# Side-chain substitutions in a minibinder against a DUF3284 protein

The target is a DUF3284 domain-containing protein from Faecalibaculum.

Target sequence: MVKASRVMNVPAQALFDMLIESVIYDIKQSTGKTVRPANFKKGTNYRKRIKTNAKGQKGVSVKVTVTELESPRIYEAKFEGGNDSYTVIRYEIEQLSEEGDEDGDYIRVTYTEDYNDVSKMAKPVRGFQKLIAKNNFKRTLKGMEESVKENMKLKEERAAEKKENAKNGDSSSDGE

Starting binder: DPPMNADYSFDESLRIILYLEKKYPKEDQKLFKEYLEKEPIPSGDKKAMESLAHFFLRQMLLMGGINEWLRKKFGKKGKR

Computed backbone of the complex, before any changes:
């Protein structure tokens, strides 16, 4: 199991919603299908494939299944790679601040990867994995926080723009 | 398509590693090189090379989607 955590200054729901958007994006890239957030549930699954350069254009694929989904706290998915090999990824969001906290919203986001085949991994590679995963998880979690903050700023700007347009025009009837 | 933990020859594993590592940021590629200089994989060690290839495949499958999404949505603005 490999694990990383980050304390973030964003609302839990905002982070969770962005996480789900990223998974829906991944489904779209993998299958061409658009999944609406309301239809994204425990049991949602798809096949994900990447190309490799080892055997021509031969790809490697996994079946991804959403195994837990509890907004705004838990997202968990199982990646089944064949040969009874699988990995479970999990995001847990812990509320740290109280409602109305003067310092704003604080959460702890914990990302874990749990492998059922760790004992088959060569020992030198285990150290490599821990080093690189730690950096990668920390960078990804930091990027998620930054992205949530940017997305919230964009939503505020759009809301202000809509209010200004409604104030200037009497109607939302479109000519466009 | 073969399973994520398929049996690869040494040469296949090396080609997978070289192909996939280039998809990581330059700072990660530097860490890969520095680590492998300290903990080299012996020439011809198929099991160790295969295990490393499986690691890169797994990371691309598990983290590639969210990292790609973050990069496309926010990371295109360049460095900081």

Every structure and binding outcome here comes from computational prediction, not from measurement.

## 1. W69Y

W69Y is predicted to bind better than the starting design and becomes the incumbent. On the binder's third helix, both rings lie against target M18, S22 and Y25. Tyrosine also contacts target E21 and hydrogen-bonds to it, which may explain the gain.

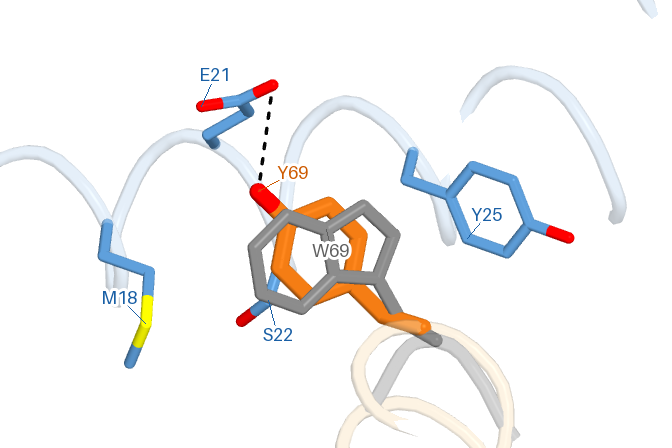
W69Y, with the old side chain in gray, the new in orange, and target M18, E21, S22 and Y25 in blue. In every panel, a dashed line is a polar contact in that particular model; the text follows the consensus of the predictions, so the two can differ.

## 2. E12A

E12A leaves predicted affinity about the same and is not kept. In the first helix, glutamate only grazes target K58, and alanine only grazes target A54, so there seems little to lose.

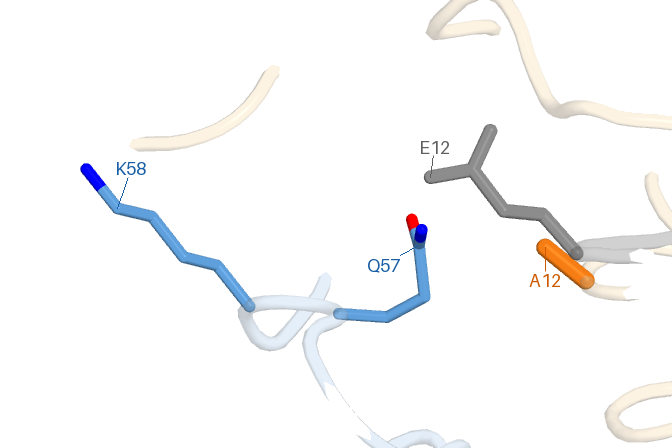
E12A beside target Q57 and K58.

## 3. K73M

K73M ranks level with the incumbent, which stays. This third-helix position exchanges a salt bridge to target E21 for packing against target Y25, apparently an even trade.

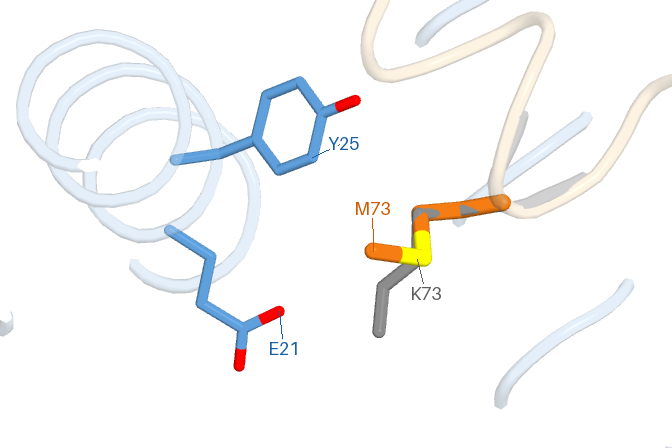
K73M with target E21 and Y25.

## 4. L57Y

L57Y underperforms in silico and is dropped. Tyrosine keeps this third-helix site's contact with target V60 and reaches target T52. However, binder D1 loses its salt bridge to target R49, and binder M4 loses packing on target V62 and a backbone hydrogen bond to target G81. The bulky ring may displace the binder's N-terminal loop.

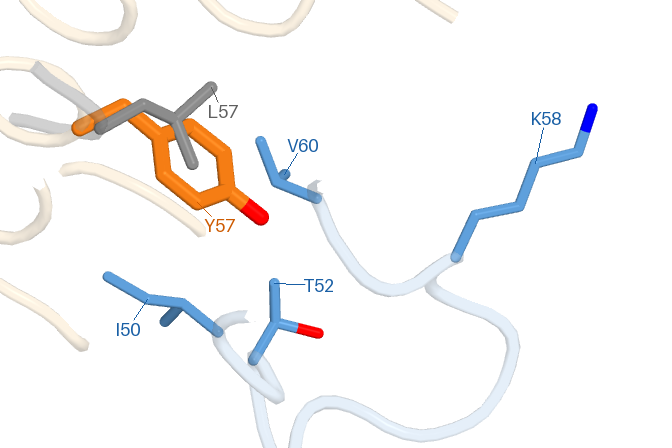
L57Y among target I50, T52, K58 and V60.

## 5. M60E

With M60E, predicted affinity rises, and this candidate becomes the incumbent. Both side chains rest on target I50 from the third helix, so direct contacts do not explain the gain. An acid might suit the basic target residues nearby, K48, R49 and K51, although it forms no salt bridge.

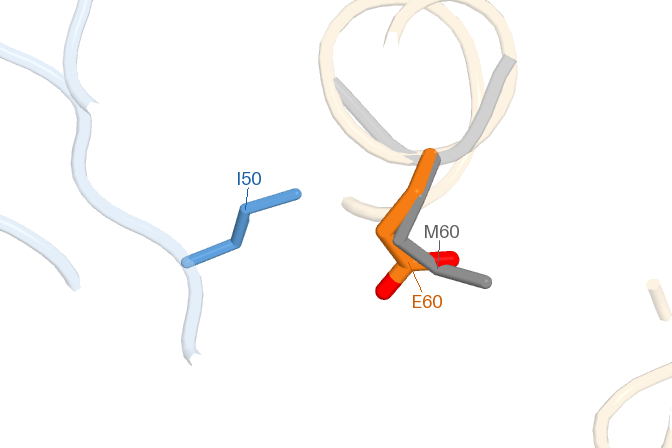
M60E next to target I50.

## 6. D28H/L52F

D28H/L52F ranks far lower and is discarded. In the incumbent, second-helix D28 hydrogen-bonds to target N135 and pairs with target R139, while third-helix L52 sits against target V125 and F128. The candidate cannot be placed reliably, so its contacts are unknown. Lost charge, crowding by phenylalanine, or both could be responsible.

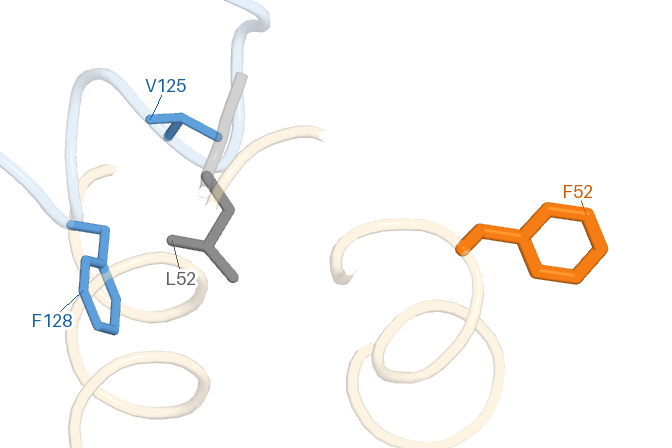
L52F, with the variant overlaid on the earlier design's pose, beside target V125 and F128.

## 7. M4Y/R15D/M63I

M4Y/R15D/M63I performs much like the incumbent in silico and is not adopted. In the N-terminal loop, Y4 replaces methionine's glancing contacts with a hydrogen bond to target D117. First-helix position 15 goes from brushing target N53 and K55 to having no stable partner. In the third helix, I63 preserves methionine's contacts with target Y111, F137 and T140, suggesting that either hydrophobic shape fits.

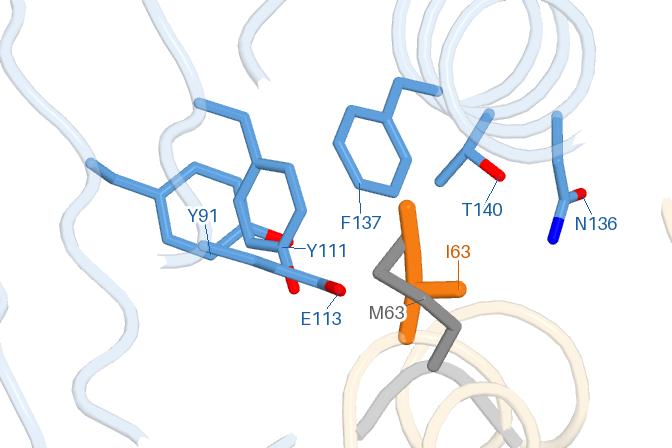
M63I among target Y91, Y111, E113, N136, F137 and T140.

## 8. L57I

Predicted affinity holds steady with L57I, so the incumbent remains. Isoleucine meets target V60 just as leucine does. Given the tyrosine result, this site appears to accommodate a medium aliphatic side chain more easily than a large ring.

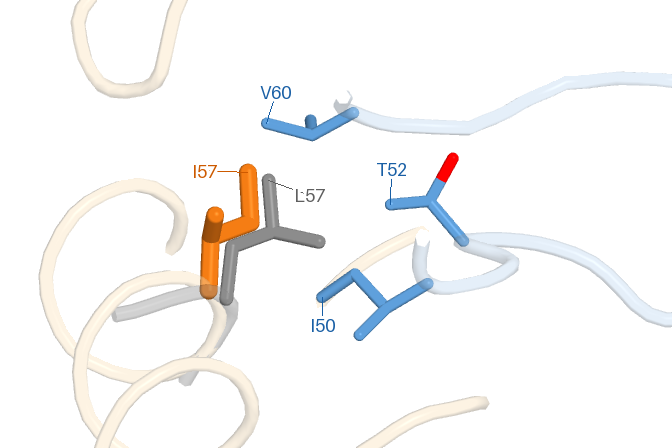
L57I with target I50, T52 and V60.

## 9. N5Q/L52Y/L61E

N5Q/L52Y/L61E is predicted to bind worse and is set aside. Loop position 5 makes only faint contacts either way, and Y52 retains leucine's partners, target V125 and F128. In the third helix, E61 keeps the backbone hydrogen bond to target K48 but no longer packs against it. It also puts a charge beside hydrophobic target I50 and V62, a plausible penalty, and binder D1 loses its grip on target R49 and G59. No one substitution can be blamed.

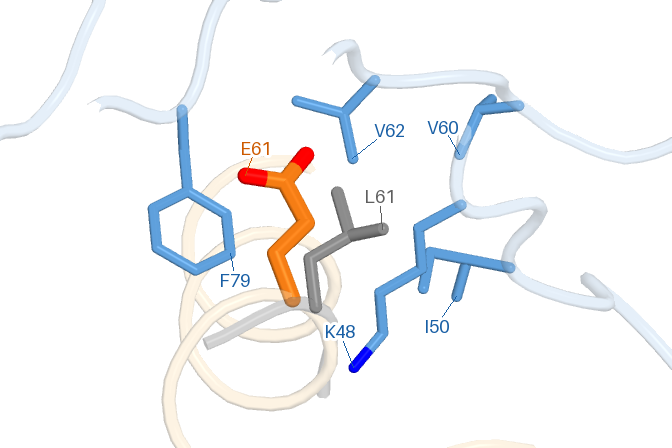
L61E among target K48, I50, V60, V62 and F79.

## 10. L57I/L62T

L57I/L62T outperforms the incumbent in silico, and both substitutions carry forward. I57 touches target T52 as well as V60. In the third helix, T62 gives up leucine's contact with target T87, keeps target F79, I89 and E113, and adds a hydrogen bond to E113. Threonine offers a methyl group for packing and a hydroxyl for the carboxylate. Since L57I alone is neutral, the gain probably comes from L62T or from the pairing.

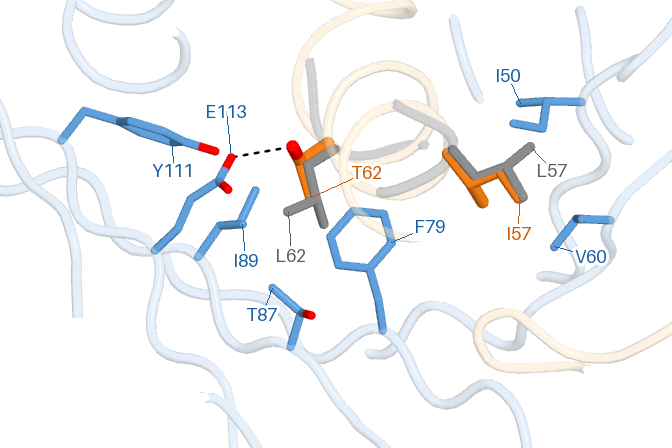
L57I/L62T with target I50, V60, F79, T87, I89, Y111 and E113.

## 11. Y69W

Y69W ranks about the same, so tyrosine stays. Tryptophan covers the same target residues, M18, E21, S22 and Y25, without the hydrogen bond to E21. Tyrosine's earlier advantage therefore seems to depend on the rest of the binder.

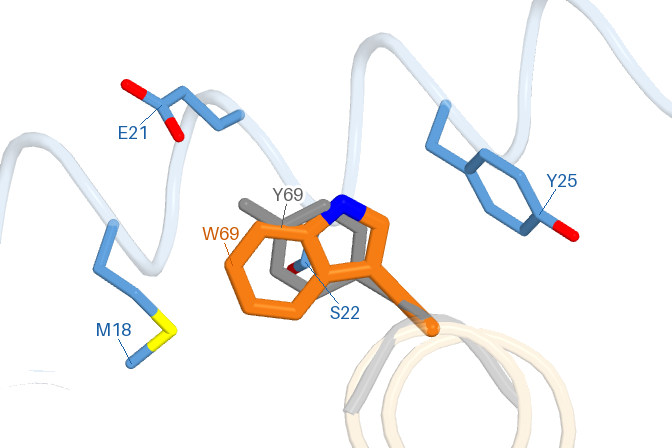
Y69W against target M18, E21, S22 and Y25.

## 12. N5Y/F74R

N5Y/F74R brings no clear change in predicted affinity and is not retained. Y5 forfeits asparagine's hydrogen bonds to target S85 and D117. Late in the third helix, R74 swaps packing on target S147, E150 and N151 for a salt bridge to target E146. Gains and losses may cancel.

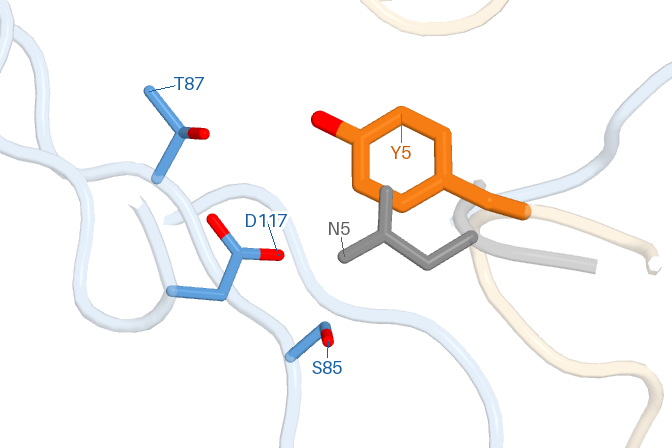
N5Y near target S85, T87 and D117.

## 13. F32I/P40L/Y69W

F32I/P40L/Y69W ranks higher and takes over as the incumbent. In the second helix, I32 keeps phenylalanine's contacts with target F128 and I132. L40 settles against target V125, whereas proline only skims target P124. Nearby, binder Y35 gains packing on target V125 and a hydrogen bond to the backbone of target P124. W69 again loses the hydrogen bond to target E21. Because Y69W alone is neutral, a better second-helix fit on this nonpolar patch is the likely cause, though F32I and P40L cannot be separated.

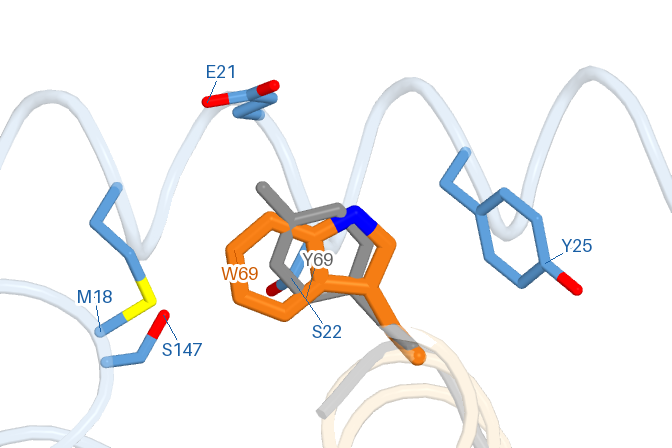
Y69W with target M18, E21, S22, Y25 and S147.

## 14. K72M

K72M is predicted to bind about as well as the incumbent and is passed over. Methionine lies against target Y25, which the third-helix lysine hardly reaches, but closer packing brings no evident benefit.

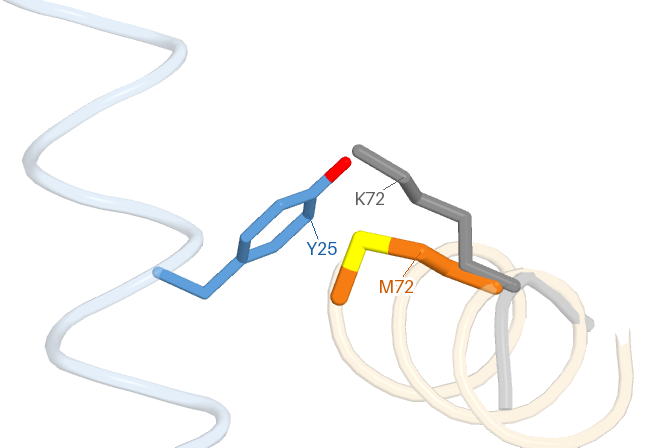
K72M beside target Y25.

## 15. Y19S/D28W

With Y19S/D28W, predicted affinity falls, and the incumbent stands. First-helix Y19 spreads across target K51, T52, N53 and A54, while serine offers just a hydrogen bond to N53. W28 lies against target N135, N136 and R139 but cannot replace aspartate's salt bridge. Binder L31, I32 and F56 also lose contact with target I132. Either substitution could account for the decline.

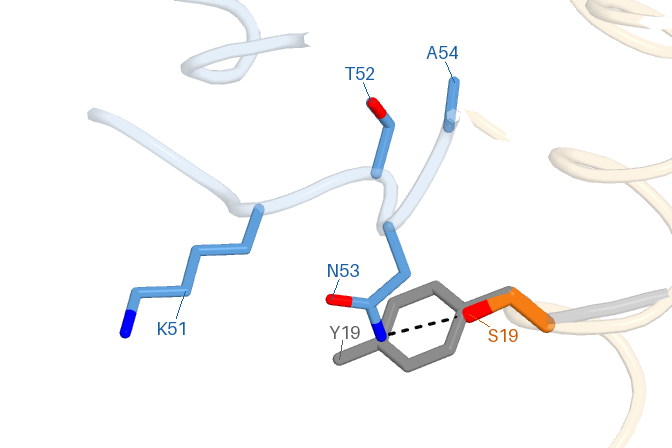
Y19S alongside target K51, T52, N53 and A54.

## 16. R80L

R80L leaves the ranking essentially unchanged and is not kept. Neither side chain makes lasting target contact from the binder's C-terminal tail, consistent with a position outside the interface.

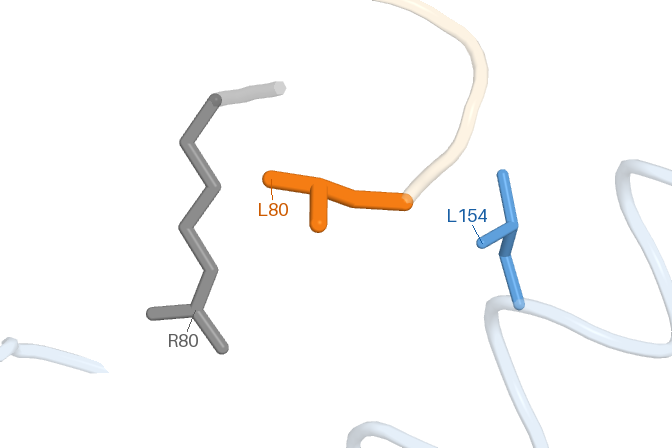
R80L, with the old binder overlaid on the new pose, and target L154.

## 17. A48L/E60D/R80N

A48L/E60D/R80N ties with the incumbent in silico and is not adopted. In the third helix, L48 leans on target P124 and V125, where alanine only brushes target A122 and V125. D60 preserves both the negative charge and the contact with target I50, and position 80 remains unengaged. The added packing yields no net advantage in this combination.

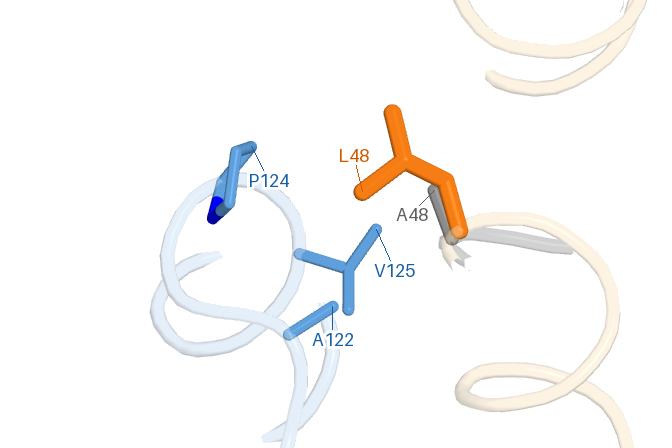
A48L near target A122, P124 and V125.

## The resulting design

The best design overall is candidate 13: DPPMNADYSFDESLRIILYLEKKYPKEDQKLIKEYLEKELIPSGDKKAMESLAHFFIRQELTMGGINEWLRKKFGKKGKR

It differs from the start by F32I/P40L/L57I/M60E/L62T, with position 69 back at tryptophan, and is predicted to bind far better than the starting binder.

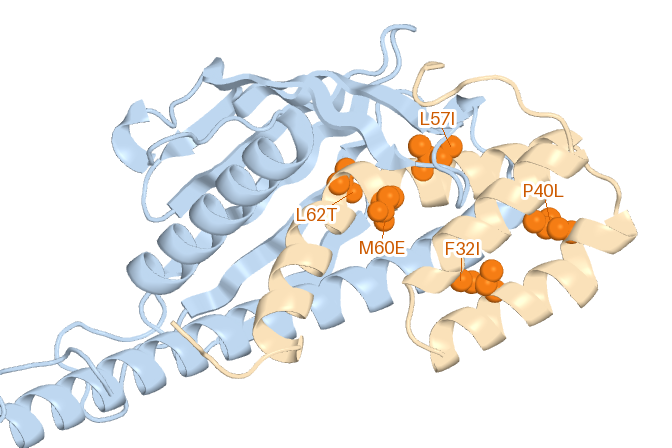
The final complex, with the target in pale blue, the binder in pale orange, and side chains that differ from the start as orange spheres.

## What this target wants from a binder

The predictions favor a largely hydrophobic third-helix face with selected polar groups. Binder 57 suits leucine or isoleucine against target V60, L61 covers target I50 and V62, and binder 63 accepts methionine or isoleucine against target F137. An acid is preferred to methionine at binder 60, and threonine at 62, tested alongside I57, supplies a hydroxyl to target E113. Either tyrosine or tryptophan serves at binder 69.

On the second helix, the favored design sets nonpolar I32 and L40, with aromatic Y35, against the patch formed by target V125, F128 and I132. It also keeps binder D28 paired with target R139, and first-helix Y19 across target residues 51 to 54.

The predictions argue against tyrosine at binder 57. Replacing binder D28, shrinking Y19, charging position 61 and placing an aromatic ring at 52 also look risky, though each appears only in combination. Substitutions at binder 12, 72, 73 and 80 make little predicted difference, even when they add a contact.